# Shaping a minibinder against ribosomal protein bS18

The target is bS18, a protein of the small subunit of the bacterial ribosome.

Target sequence: MVVRAPKKKVCMYCEQKREPDYKNYEELRNFLTERGRIKDRKQTGLCAKHQRRLAVQIKRARQLGLLPYVVY

The binder is a helical miniprotein of 91 residues.

Starting sequence: SRAREVAAEQREVLREYLRRLRESDDPAEKRQIIEDRLEAFMPLFDELNRALDNAESRRDADRIRREHQEGQADYAGEIDEFRRLVARALQ

The predicted pose of the binder on its target:
Amino acid sequence: MVVRAPKKKVCMYCEQKREPDYKNYEELRNFLTERGRIKDRKQTGLCAKHQRRLAVQIKRARQLGLLPYVVY
Amino acid sequence: SRAREVAAEQREVLREYLRRLRESDDPAEKRQIIEDRLEAFMPLFDELNRALDNAESRRDADRIRREHQEGQADYAGEIDEFRRLVARALQ
């Protein structure tokens, strides 16, 4: 029961057996800061594999105009 | 400038995929058009990123970004239309 380890971040994509996908760009928005930068792994809690895949999908969504670029 | 040339090449690619997306009534075909457009933009986006990585200063990087954005301004309406059609297709 406490195995959900409240002191540990687990990769949500590993846990849910899903992959980051630009088609679900509203979900991906949660991985952007208010300025639109991609959050680092400490902030996302994602494994290295899913962090790399997240970055690819966010870049696709940005190219399509679905997510913002960095705001200065 | 290279940044403006990249924007101009992106315009030509965008026009083709915008036409296809406007004319498609098939959801699966629309998704394929979107994927194909992403693939077609990849080399141009990579070229811009290499120029940014090779910039000598922050000022030069900012100039490159500005010139690319200015080039895109010439067809901002087409960009916005494509974005709207994509968002609709993904609903």

The site on the target combines helix residues Y25, K59, R60, Q63 and L64 with loop residues Y22, K23, R37, G65, L66, Y69 and V70. All structures and binding effects described here are inferred by computation, not observed in experiments.

## 1. R37Y

Provided R37Y is present, the binder's hold on the target is predicted to tighten. On binder helix 2, arginine and tyrosine both hydrogen-bond to the backbone of target Q63 and rest against target L64. Elsewhere, binder F41 gains contact with target Q63, and binder F45 with target K59 and Y69, while binder E35 loses its packing against target Y22. A ring may suit the nonpolar leucine better than a flexible, charged chain does. The swap is carried forward.

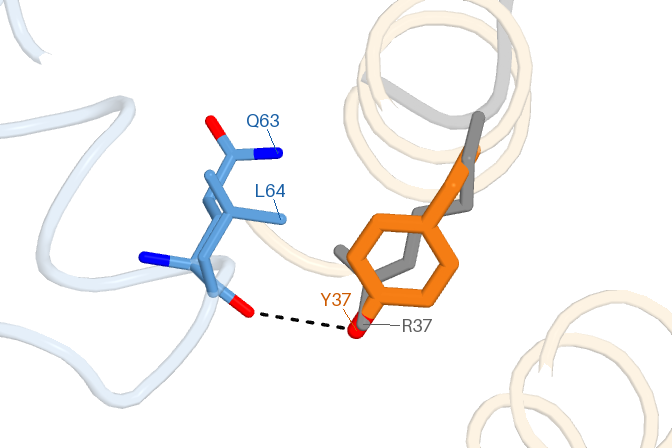
R37Y beside target Q63 and L64, with the old side chain gray, the new one orange and the target's residues blue. Only one of the repeated predictions is pictured each time, with dashes for its possible hydrogen bonds; the text counts only contacts that most of the models share.

## 2. F41S+R58E

Under F41S+R58E, the interface is expected to become much stronger. On binder helix 2, serine replaces packing against target Q63 with a hydrogen bond. On helix 3, binder R58 sits near the like-charged target R35, whereas glutamate only grazes target Y72. Relief of repulsion and the new hydrogen bond are both plausible causes, and this variant cannot separate them. Both swaps are kept.

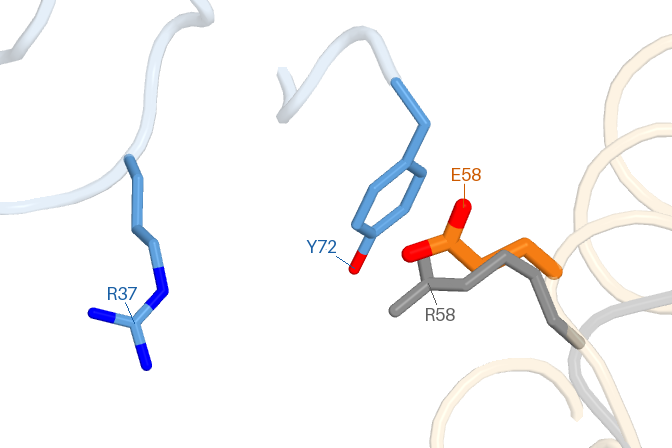
R58E with target R37 and Y72.

## 3. A87F

Introduced into this binder, A87F is a predicted setback for binding. The alanine on helix 4 hardly reaches target Y25 and L66, while phenylalanine lies against Y25. The contacts do not explain the loss, but notice that added contact need not help. Alanine stays.

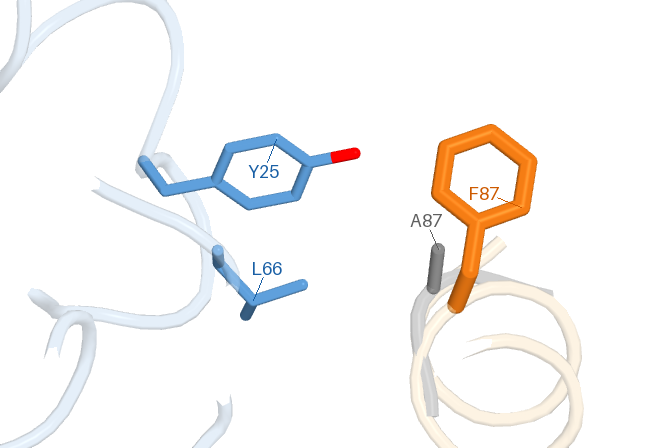
A87F with target Y25 and L66.

## 4. L38F

Relative to the best design so far, L38F gives a far poorer predicted binder. Binder L38, on helix 2, nestles among target Y22, R60, Q63 and L64, and its backbone hydrogen-bonds to Q63. Phenylalanine keeps those neighbors but loses the bond. Binder E35 also shifts its salt bridge from target K23 to R60, and binder V86 leaves target L66, suggesting that the larger ring disturbs the surrounding fit. Leucine stays.

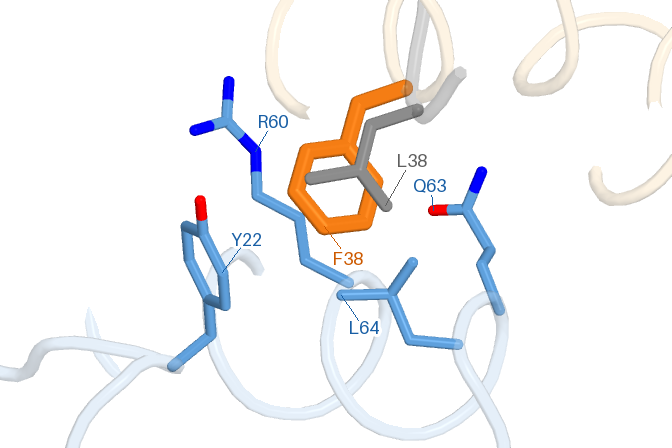
L38F among target Y22, R60, Q63 and L64.

## 5. L38H

I'd call L38H a heavy loser for predicted binding. The modelled binder no longer has a reliable placement on the target, so there are no new contacts to compare with leucine's. A polar ring is probably a poor substitute beside target Y22 and L64. The swap is dropped.

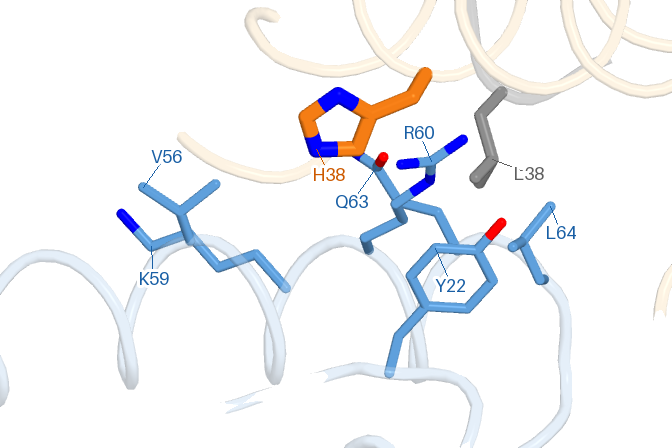
L38H with nearby target residues, including Y22, R60, Q63 and L64.

## 6. R65L

With R65L present, the binder's hold is expected to tighten. The arginine on helix 3 leans on target Y72, whereas leucine settles against target Y69 and V70. Binder L48 and L52 also meet Y69, and binder N49 meets target K59, although binder D46 loses its salt bridge to that lysine. A hydrophobic cluster around Y69 seems to outweigh the lost charge pair. The swap is carried forward.

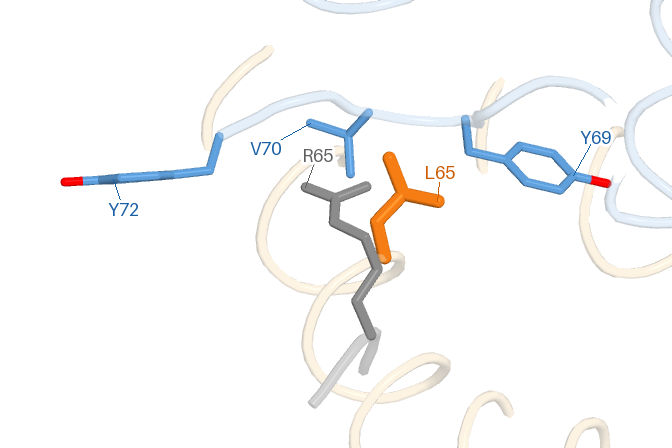
R65L with target Y69, V70 and Y72.

## 7. E58D

Under E58D, the modelled interface becomes neither stronger nor weaker. In the best design so far, binder E58 lies against target R37 and forms a salt bridge with it. The shorter aspartate keeps only the bridge, which suggests that the extra packing matters little. Glutamate stays.

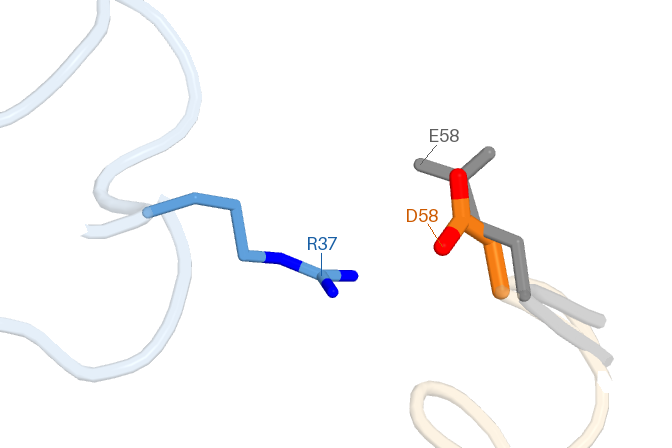
E58D beside target R37.

## 8. V86I+A87F

Introduced together, V86I+A87F are a setback for predicted binding. On helix 4, isoleucine keeps valine's contacts with target L64 and L66, and phenylalanine presses on target Y25 and L66, which alanine only brushes. Binder F82, however, loses target L64. Since A87F is also unfavorable alone, in an earlier design, it is the likelier cause. Neither swap is kept.

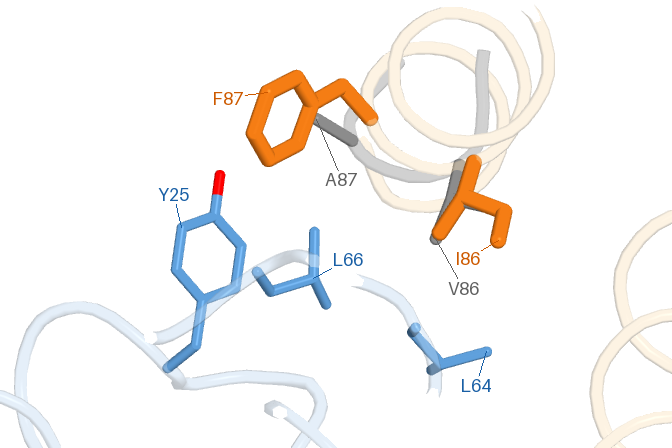
V86I+A87F with target Y25, L64 and L66.

## 9. L90P

Compared with the best design so far, L90P makes a poorer binder in the prediction. Leucine, at the end of helix 4, rests on target K23, while proline makes no lasting contact. Binder Q91 takes up packing against K23 and hydrogen-bonds to its backbone, apparently without making up the loss. Proline may also fray the helix end. Leucine stays.

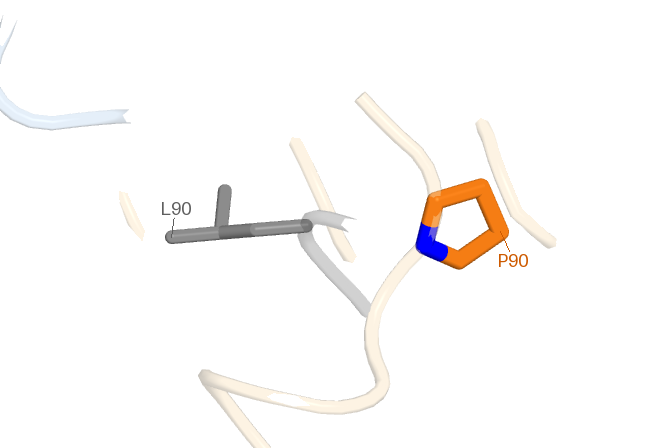
L90P, with the old binder laid onto the new pose and no target residue close enough to draw.

## 10. F45Q+D62S

I'd call F45Q+D62S a loser for computed binding. On helix 2, glutamine keeps phenylalanine's contact with target Q63 and adds a hydrogen bond to target Y69. On helix 3, serine gives up aspartate's salt bridge to target R37 and touches target Y72. Packing is also lost at target K59, Y69 and V70. Either the missing bridge or the looser cluster could be responsible. Both swaps are dropped.

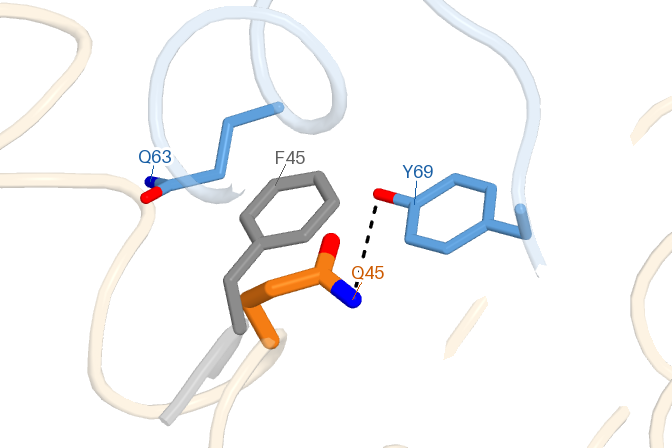
F45Q with target Q63 and Y69.

## 11. F45S+F82I

Provided F45S+F82I is present, the binder's hold is predicted to loosen greatly. Serine still touches target Q63, but isoleucine on helix 4 scarcely reaches target L64, where phenylalanine sits. Binder L38 also loses its packing and hydrogen bond with Q63, and binder D62 its bridge to target R37. Removing both rings may unseat the wider interface. Neither swap is kept.

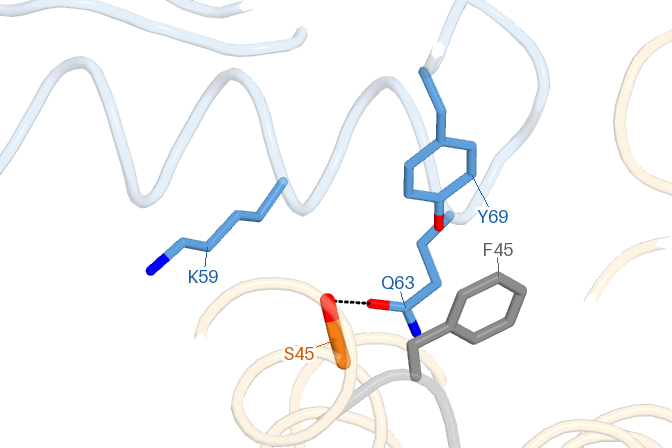
F45S with target K59, Q63 and Y69.

## 12. F45Y+F82L

Under F45Y+F82L, the interface is expected to stay about as strong. Tyrosine retains target Q63 and reaches target Y69, to which binder N49 now hydrogen-bonds. Leucine preserves the contact with target L64. Set beside variant 11, this suggests that the pair tolerates change when binder position 45 stays aromatic and position 82 keeps its nonpolar packing. Both phenylalanines remain.

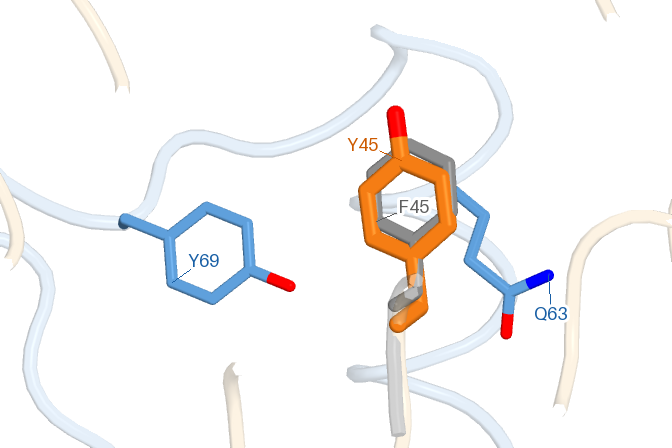
F45Y with target Q63 and Y69.

## 13. V86Y+A87W

Introduced into this binder, V86Y+A87W is a large predicted setback. Binder V86 normally fits against target L64 and L66, with the small A87 beside it. With both enlarged, the binder cannot be positioned with confidence. Crowding along helix 4 is a reasonable guess, though no contacts confirm it. Both swaps are dropped.

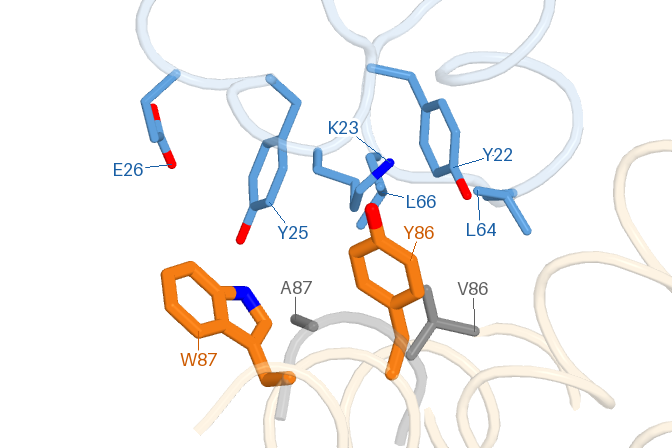
V86Y+A87W laid onto the earlier design's pose, with target residues including Y25, L64 and L66.

## 14. L38I

Relative to the best design so far, L38I gives an equivalent predicted binder. Isoleucine stops packing against target Q63 but keeps the backbone hydrogen bond to it, along with contacts to target Y22, R60 and L64. An aliphatic side chain of the same size appears to fit where phenylalanine and histidine do not. Leucine stays.

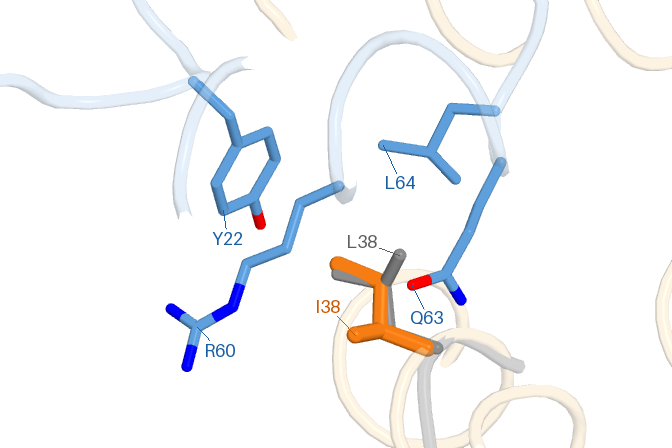
L38I among target Y22, R60, Q63 and L64.

## 15. L38W

I'd call L38W a loser by a wide margin in modelled binding. Tryptophan touches target R60 and Q63 and hydrogen-bonds to the latter, but loses leucine's contacts with target Y22 and L64. Binder F45 gains target Y69, evidently to little benefit. The broad ring probably cannot sit where leucine does. The swap is dropped.

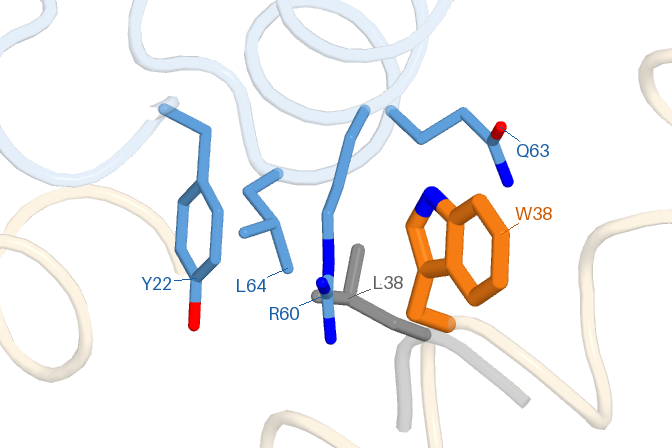
L38W with target Y22, R60, Q63 and L64.

## 16. E35M+F45R

With E35M+F45R present, the binder's hold is expected to loosen sharply. On helix 2, methionine trades glutamate's hydrogen bond to target Y22 for packing. Arginine keeps contact with target Q63 and hydrogen-bonds to it, but also lies against the positive target K59. Binder L52 loses target Y69, and binder D62 its bridge to target R37. Both swaps shift the binder's charge in the positive direction, which may suit this basic site poorly. Neither is kept.

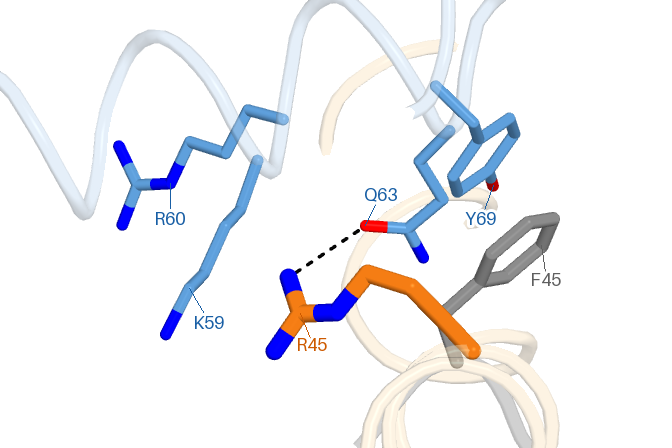
F45R with target K59, R60, Q63 and Y69.

## 17. D62L+F82E

Under D62L+F82E, the computed interface becomes much weaker. Leucine meets target V70 and Y72 but forfeits aspartate's salt bridge to target R37. Glutamate still touches target L64, placing a charge where phenylalanine offers a nonpolar face. Either change could be costly, and both are dropped.

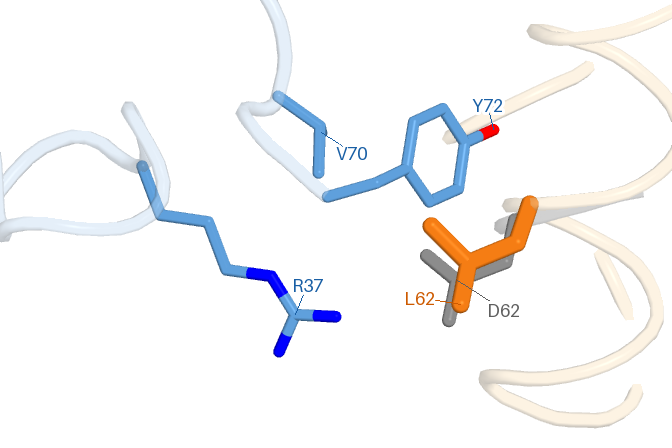
D62L with target R37, V70 and Y72.

## What this target wants from a binder

The best design overall is variant 6, which carries R37Y+F41S+R58E+R65L. It is predicted to bind far better than the start, and its interface is modelled with confidence.

Final sequence: SRAREVAAEQREVLREYLRRLRESDDPAEKRQIIEDYLEASMPLFDELNRALDNAESERDADRILREHQEGQADYAGEIDEFRRLVARALQ

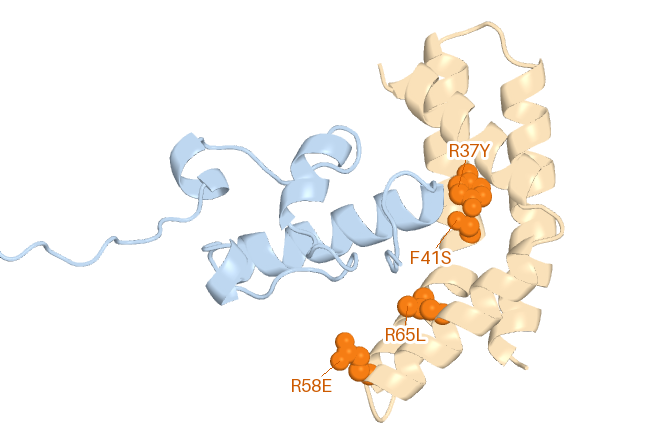
The final complex, with the target pale blue, the binder pale orange and the side chains that differ from the start as orange spheres.

The predictions favor nonpolar packing around target Y22 and L64, supplied by binder I34, Y37, L38, F82 and V86. Binder position 38 gives the clearest lesson: leucine or isoleucine fits, while each ring tried is strongly disfavored. A second patch, target Y69 and V70, favors leucine over arginine at binder position 65, supported by binder L48 and L52.

Around these patches, the favored designs pair acidic binder residues 58 and 62 with target R37, and hydrogen-bond binder E35 to target Y22 and binder S41 to target Q63. They also keep an aromatic ring at binder position 45 and phenylalanine or leucine at 82. These preferences rest mostly on paired swaps and are less certain.

The predictions argue against bulky rings at binder positions 86 and 87, proline at 90 and, more tentatively, positive charge beside the target's basic residues or an acid against target L64.